Side-chain replacements in a nanobody against an anti-sigma factor antagonist

The target is an anti-sigma factor antagonist from Methylococcales: MKIQIKTINGILFLVLEENRLDCRLAIDFKDKVSELVAEGSRLIILDLSAVDFIDSSGIGCLVTSLKLLGPQGRIVIWGLKAPVESMFKLTRMDRVFKLCSSEEQALQAVLN

The starting binder is a nanobody: EVQLLESGGGLVQPGGSLRLSCAASGRPISLLVMAWFRQAPGKERELVSEIDLPGKITYADSVKGRFTISRDNSKNTLYLQMNSLKPEDTAVYYCNAVYYTSRSDYNYWGQGTLVTVSS

Folding the sequences together gives this model.
Amino acid sequence: MKIQIKTINGILFLVLEENRLDCRLAIDFKDKVSELVAEGSRLIILDLSAVDFIDSSGIGCLVTSLKLLGPQGRIVIWGLKAPVESMFKLTRMDRVFKLCSSEEQALQAVLN
Amino acid sequence: EVQLLESGGGLVQPGGSLRLSCAASGRPISLLVMAWFRQAPGKERELVSEIDLPGKITYADSVKGRFTISRDNSKNTLYLQMNSLKPEDTAVYYCNAVYYTSRSDYNYWGQGTLVTVSS
Repeated sequence: MKIQIKTINGILFLVLEENRLDCRLAIDFKDKVSELVAEGSRLIILDLSAVDFIDSSGIGCLVTSLKLLGPQGRIVIWGLKAPVESMFKLTRMDRVFKLCSSEEQALQAVLN
Repeated sequence: EVQLLESGGGLVQPGGSLRLSCAASGRPISLLVMAWFRQAPGKERELVSEIDLPGKITYADSVKGRFTISRDNSKNTLYLQMNSLKPEDTAVYYCNAVYYTSRSDYNYWGQGTLVTVSS
């Protein structure tokens, strides 16, 4: 799984450099987030701008990741392509995750 | 794209006070790691105080209890209140800002404002 990870002042910048977040990657993604949470991370900015496709396993791993962070944790997502954004809306995950159009907006959201 | 303009430097006697201001433009200061640095003649630039992204404040040991960093997000301005000034505080004071992104860190400096503490 190609993922870039950067931690600044307790804020975790994740860039998924894969074209798909699906059943092939969902377990690896969840396991990676579990490691980072064990190291103390609670605030996540997730860049999905490279992702062309997400399935129910991909959505599920994002929900599991949010649960791992606990009640003080936050995941803000930015950079969704139209097909992926439509999947979030269809599943009502736009009510669960804060979706932003830029990394700056995501930084603003995660700090509030 | 971030521009920093310091003001408030000058000549002051030992024991006096000054307030430095750093007006920022281009980005909200709430998204920046903001700091004051200083450089005395013949010395290296040193960190005086910093406010990080969550808002945690740090001070150099030499200024603790005398200097107070603050910011006003509505004016997009960083401040340094300097009390009980000593000749050793004589330096050019620089405003610093860092904008962190997933790909790059963007580091910005002001031009500096001179503080002279002399009897």

The site spans target helix residues E103, E104, L107, Q108 and L111, strand residues K6, I8, I11, F13, V15 and L43, and loop residues N9 and N112. Numbering runs sequentially along each chain, without an antibody scheme. All complexes here are modeled and all outcomes are predictions, not measurements.

At the start, the nanobody's CDR1 loop faces the helix, where its R27 forms a salt bridge with target E104. CDR2 lies against target N9, I11 and L111, while CDR3 reaches K6, I8, F13 and E103. Each step alters the best binder so far, called the template.

Step 1 is S102→K, in CDR3, and the variant ranks far below the template for predicted binding. The serine rests against target F13 and hydrogen-bonds to target E103 through both side chain and backbone. Lysine might seem a natural partner for that glutamate, but its complex cannot be modeled reliably. It may be too long for the space.

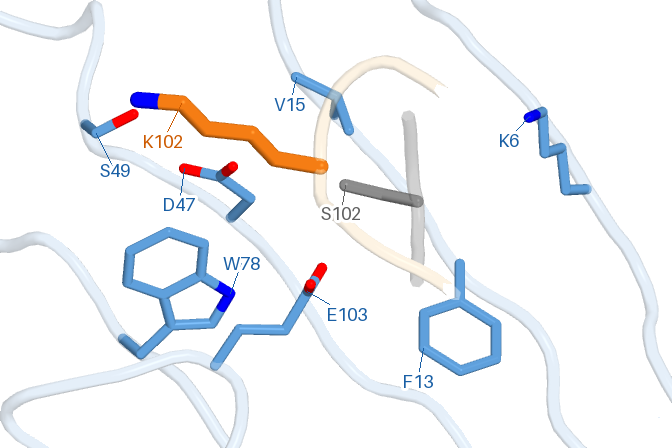
S102→K near target F13 and E103, with the old side chain in gray, the new one in orange and target residues in blue. Dashes in these pictures mark polar contacts in a single prediction; some don't hold up in repeat predictions, and the text doesn't count them.

In step 2, the CDR3 variant D105→E is predicted to perform worse than the template. Both acids form a salt bridge with target K6, and glutamate also lies against that lysine. The shorter aspartate may hold the same pairing with less loss of flexibility.

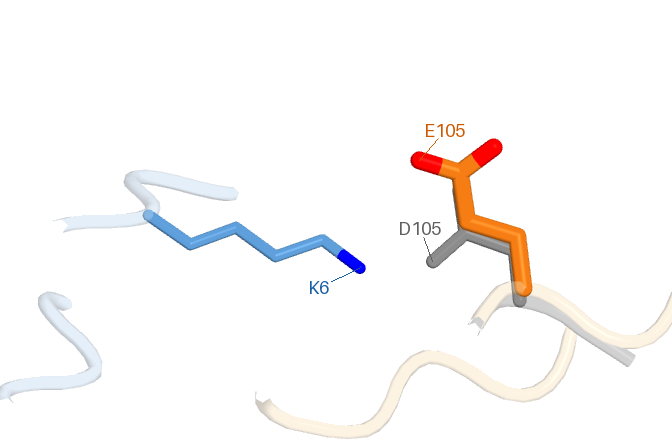
D105→E beside target K6.

Step 3 introduces L31→I into CDR1, which is predicted to tighten binding. Either isomer contacts target E104, L107 and Q108, but binder L53 now gains a backbone hydrogen bond to target N9. Isoleucine branches closer to the backbone and may seat the loop better against the helix. This variant becomes the template.

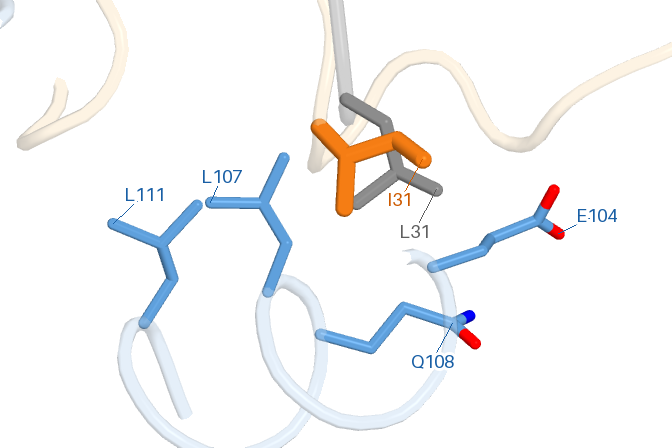
L31→I with target E104, L107, Q108 and L111.

Step 4, S30→Y in CDR1, ranks about level with the template for predicted binding. Serine only grazes target L111, whereas tyrosine lies against both Q108 and L111. Binder I31 also reaches L111, but binder L53 loses its backbone hydrogen bond to target N9. Gains and losses may cancel, and the template is unchanged.

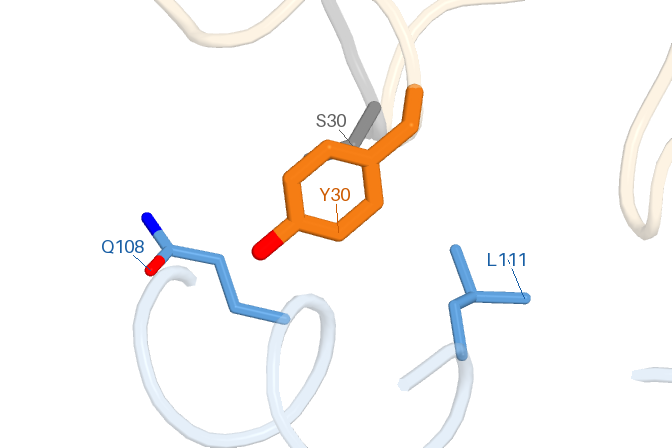
S30→Y beside target Q108 and L111.

In step 5, the CDR3 variant S102→N performs far worse than the template in the predictions. Asparagine keeps the contact with target F13 and adds V15, but only the backbone hydrogen bond to target E103 survives. Binder L53 also loses contact with target L111. Apparently a larger polar group cannot stand in for the serine hydroxyl.

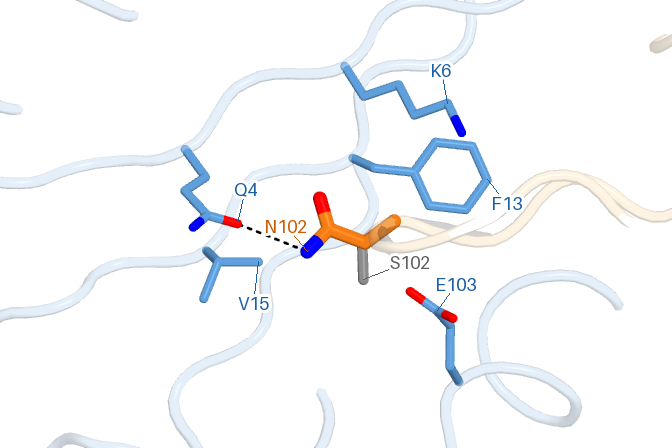
S102→N near target F13, V15 and E103.

Step 6 builds V33→T into CDR1, and modeled binding tightens. Both residues only brush target N9, and the backbone hydrogen bond from binder L53 to N9 disappears, so the contacts do not explain the gain. Threonine has nearly the shape of valine, and its hydroxyl may suit a polar neighbor better. The template now carries I31 and T33.

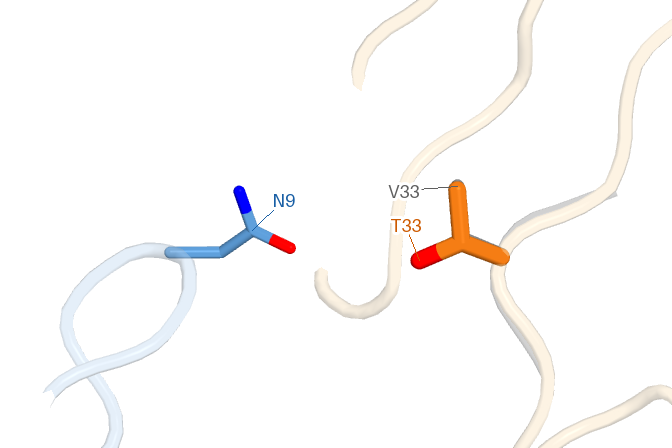
V33→T beside target N9.

Step 7, L53→P in CDR2, ranks lower than the template for predicted binding. Proline keeps the contact with target L111 but trades I11 for N9. Elsewhere, binder T33 gains a hydrogen bond to N9, and binder P54 and Y99 meet target L111 and L107, respectively. These additions seem not to repay the lost hydrophobic contact with I11, or the constraint proline puts on the backbone.

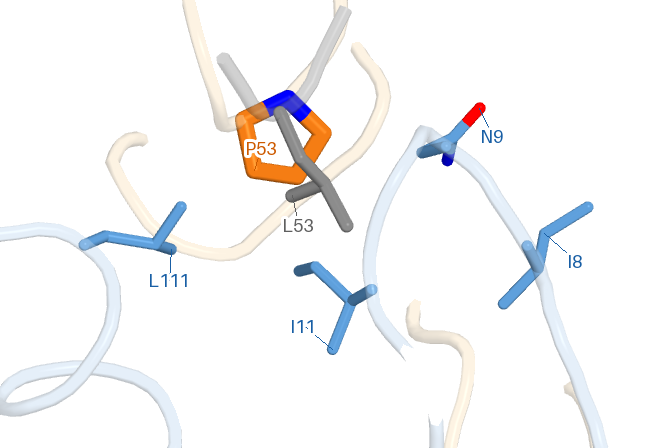
L53→P among target I8, N9, I11 and L111.

In step 8, the CDR1 variant I31→S is predicted to fare far worse than the template. Serine still touches target E104 but gives up L107 and Q108, although binder L53 now reaches L107. A small polar side chain probably covers too little of this helix face.

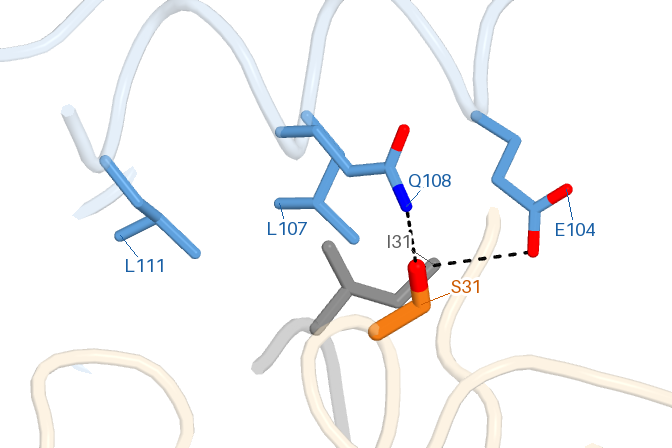
I31→S with target E104, L107, Q108 and L111.

Step 9 places R103→H in CDR3, which roughly preserves predicted binding. Neither side chain at this binder position makes a lasting contact with the target, which probably explains the indifference. The template keeps arginine.

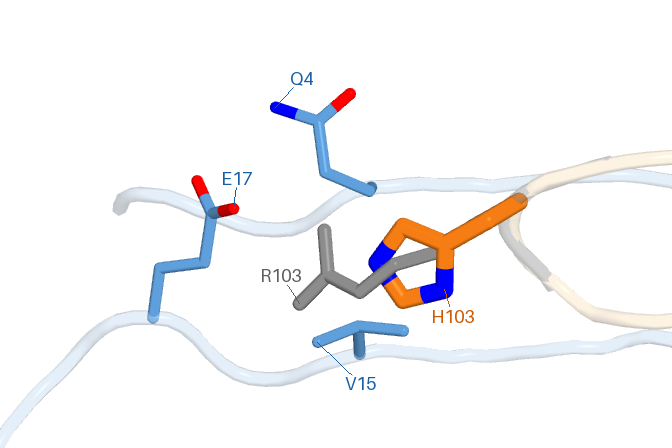
Binder R103→H, with target Q4, V15 and E17.

Step 10, I31→M in CDR1, ranks far beneath the template for computed binding. Methionine retains the contacts with target E104 and Q108 but, like serine, loses L107. This suggests that hydrophobicity alone is insufficient, and that a branched shape is what fits against that leucine.

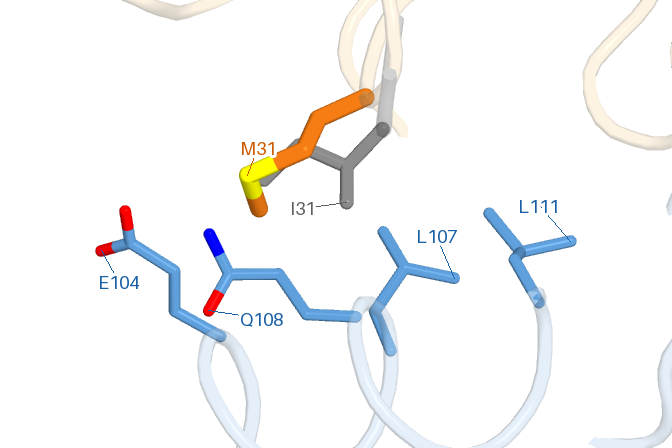
I31→M with target E104, L107, Q108 and L111.

In step 11, the CDR3 variant Y99→R is predicted to perform on par with the template. Tyrosine only skims target E104 and L107, and arginine finds no steady partner. An acid nearby does not guarantee a salt bridge. Tyrosine stays.

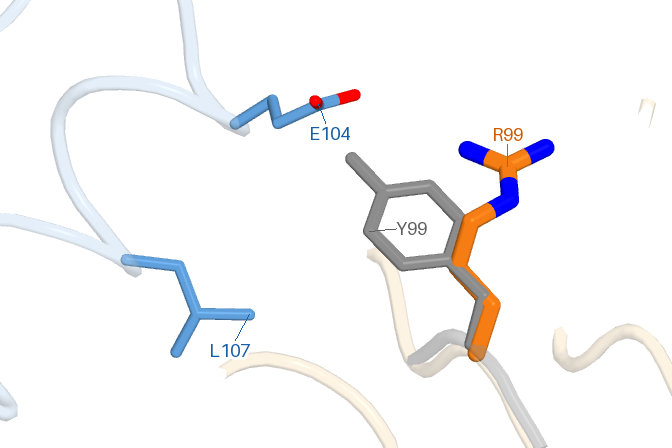
Y99→R near target E104 and L107.

Step 12 puts D52→N into CDR2 and leaves modeled binding about the same. Acid and amide both sit against target N9, so the charge appears to matter little. The template retains aspartate.

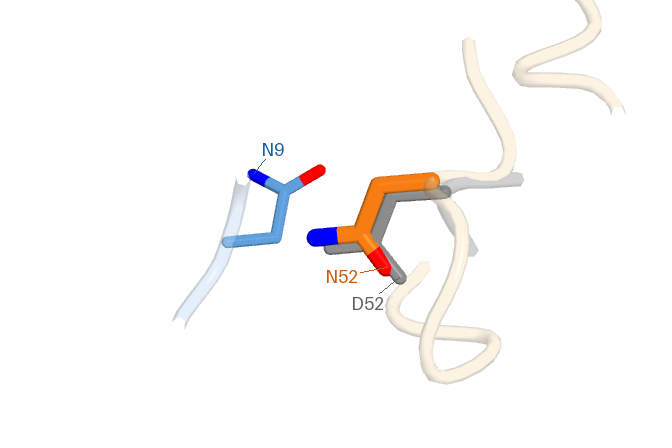
D52→N beside target N9.

Step 13, T101→V in CDR3, ranks below the template for predicted binding. Valine keeps the backbone hydrogen bond to target K6 and adds contact with target E103. Binder Y99 gains contact with target L107, and binder S104 gains a backbone hydrogen bond to K6. The contacts therefore do not explain the decline, though exchanging a hydroxyl for a methyl group may be unfavorable between charged residues.

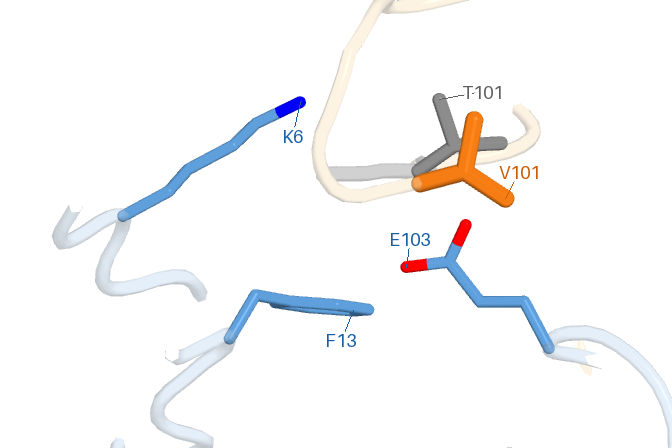
T101→V near target K6, F13 and E103.

In step 14, the CDR3 variant S102→R does worse than the template in the predictions. Arginine spreads across target F13, V15, D47, W78 and E103, forms salt bridges with both acids, and keeps the backbone hydrogen bond to E103. The cost of ordering a long charged chain and stripping away its water may outweigh these contacts, where serine makes a compact fit.

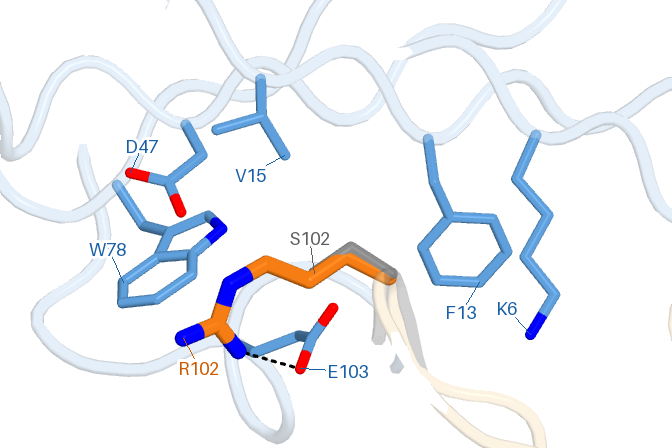
S102→R among target F13, V15, D47, W78 and E103.

Step 15 brings S102→W into CDR3, which is predicted to loosen binding greatly. Tryptophan lies against target Q4, I5, K6, F13 and V15 and keeps the backbone bond to E103. However, the serine's side-chain hydrogen bond is gone, as is the backbone bond from binder T101 to target K6. Binder T33 and L53 gain contacts with target N9, but the bulky ring probably disturbs the seating of CDR3.

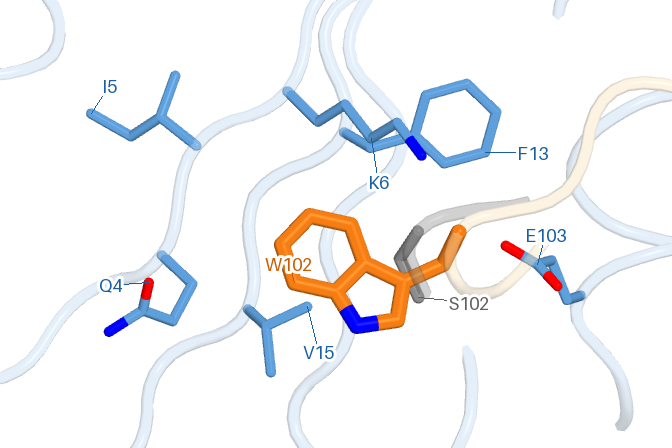
S102→W among target Q4, I5, K6, F13, V15 and E103.

Step 16, S30→Y + P54→L in CDR1 and CDR2, ranks higher than the template for predicted binding. Where serine only grazed target L111, tyrosine covers Q108, L111 and N112 and hydrogen-bonds to N112. Binder position 54 shifts from target N9 to I11, a hydrophobic partner suited to leucine. Binder I31 adds contact with target L111, and binder R27 and Y99 settle against target E104.

Tyrosine alone was neutral on an earlier template, and leucine is untested alone, so neither can take the credit. Together they may widen the hydrophobic contact around target I11 and L111. Both replacements are kept.

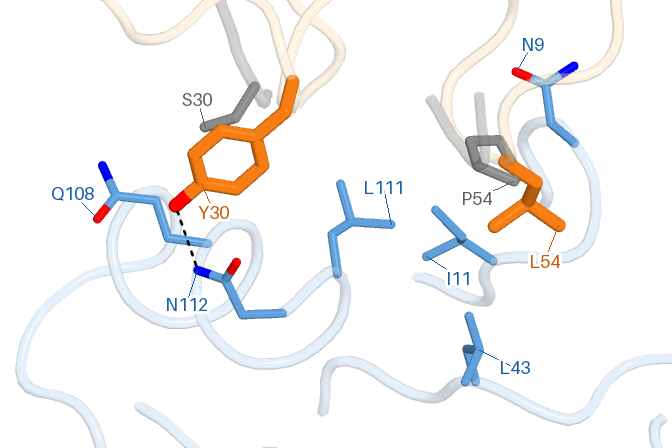
S30→Y + P54→L with target N9, I11, L43, Q108, L111 and N112.

The best design overall carries S30→Y + L31→I + V33→T + P54→L. It ranks far above the starting nanobody for predicted binding, and its interface is modeled with confidence.

Its sequence is: EVQLLESGGGLVQPGGSLRLSCAASGRPIYILTMAWFRQAPGKERELVSEIDLLGKITYADSVKGRFTISRDNSKNTLYLQMNSLKPEDTAVYYCNAVYYTSRSDYNYWGQGTLVTVSS

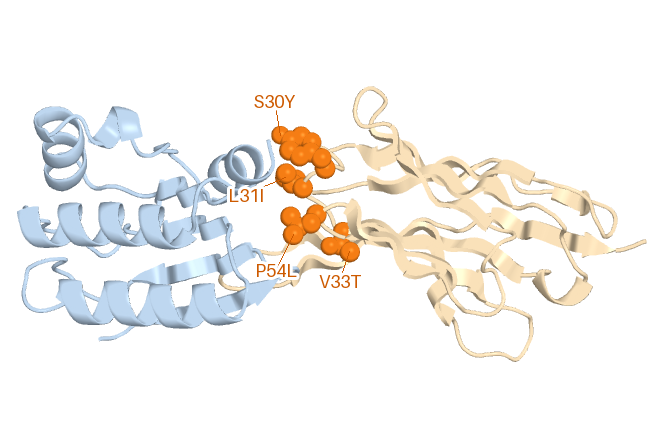
The whole final complex, with the target in pale blue, the binder in pale orange and the side chains that differ from the start as orange spheres.

Against this target, the predictions favor branched hydrophobic side chains over the patch formed by target I11, L107 and L111. At binder position 31, isoleucine does better than leucine and far better than serine or methionine. Leucine is preferred to proline at 53, and tyrosine at 30 with leucine at 54 is favored as a pair. At the edge, threonine is preferred to valine at 33.

In CDR3, the predictions favor short polar side chains: serine at 102 against target F13 and E103, threonine at 101 with its backbone bond to target K6, and aspartate at 105 for the salt bridge to K6. Binder R27 pairs with target E104 and binder Y100 rests on target I8, though neither is varied. Binder positions 52, 99 and 103 each tolerate the one replacement tried.

The predictions argue against enlarging the binder's side chain at 102, lengthening the acid at 105, removing the hydroxyl at 101, or losing the contact between position 31 and target L107. Several variants add contacts and still rank lower, so fit appears to be a better guide than reach.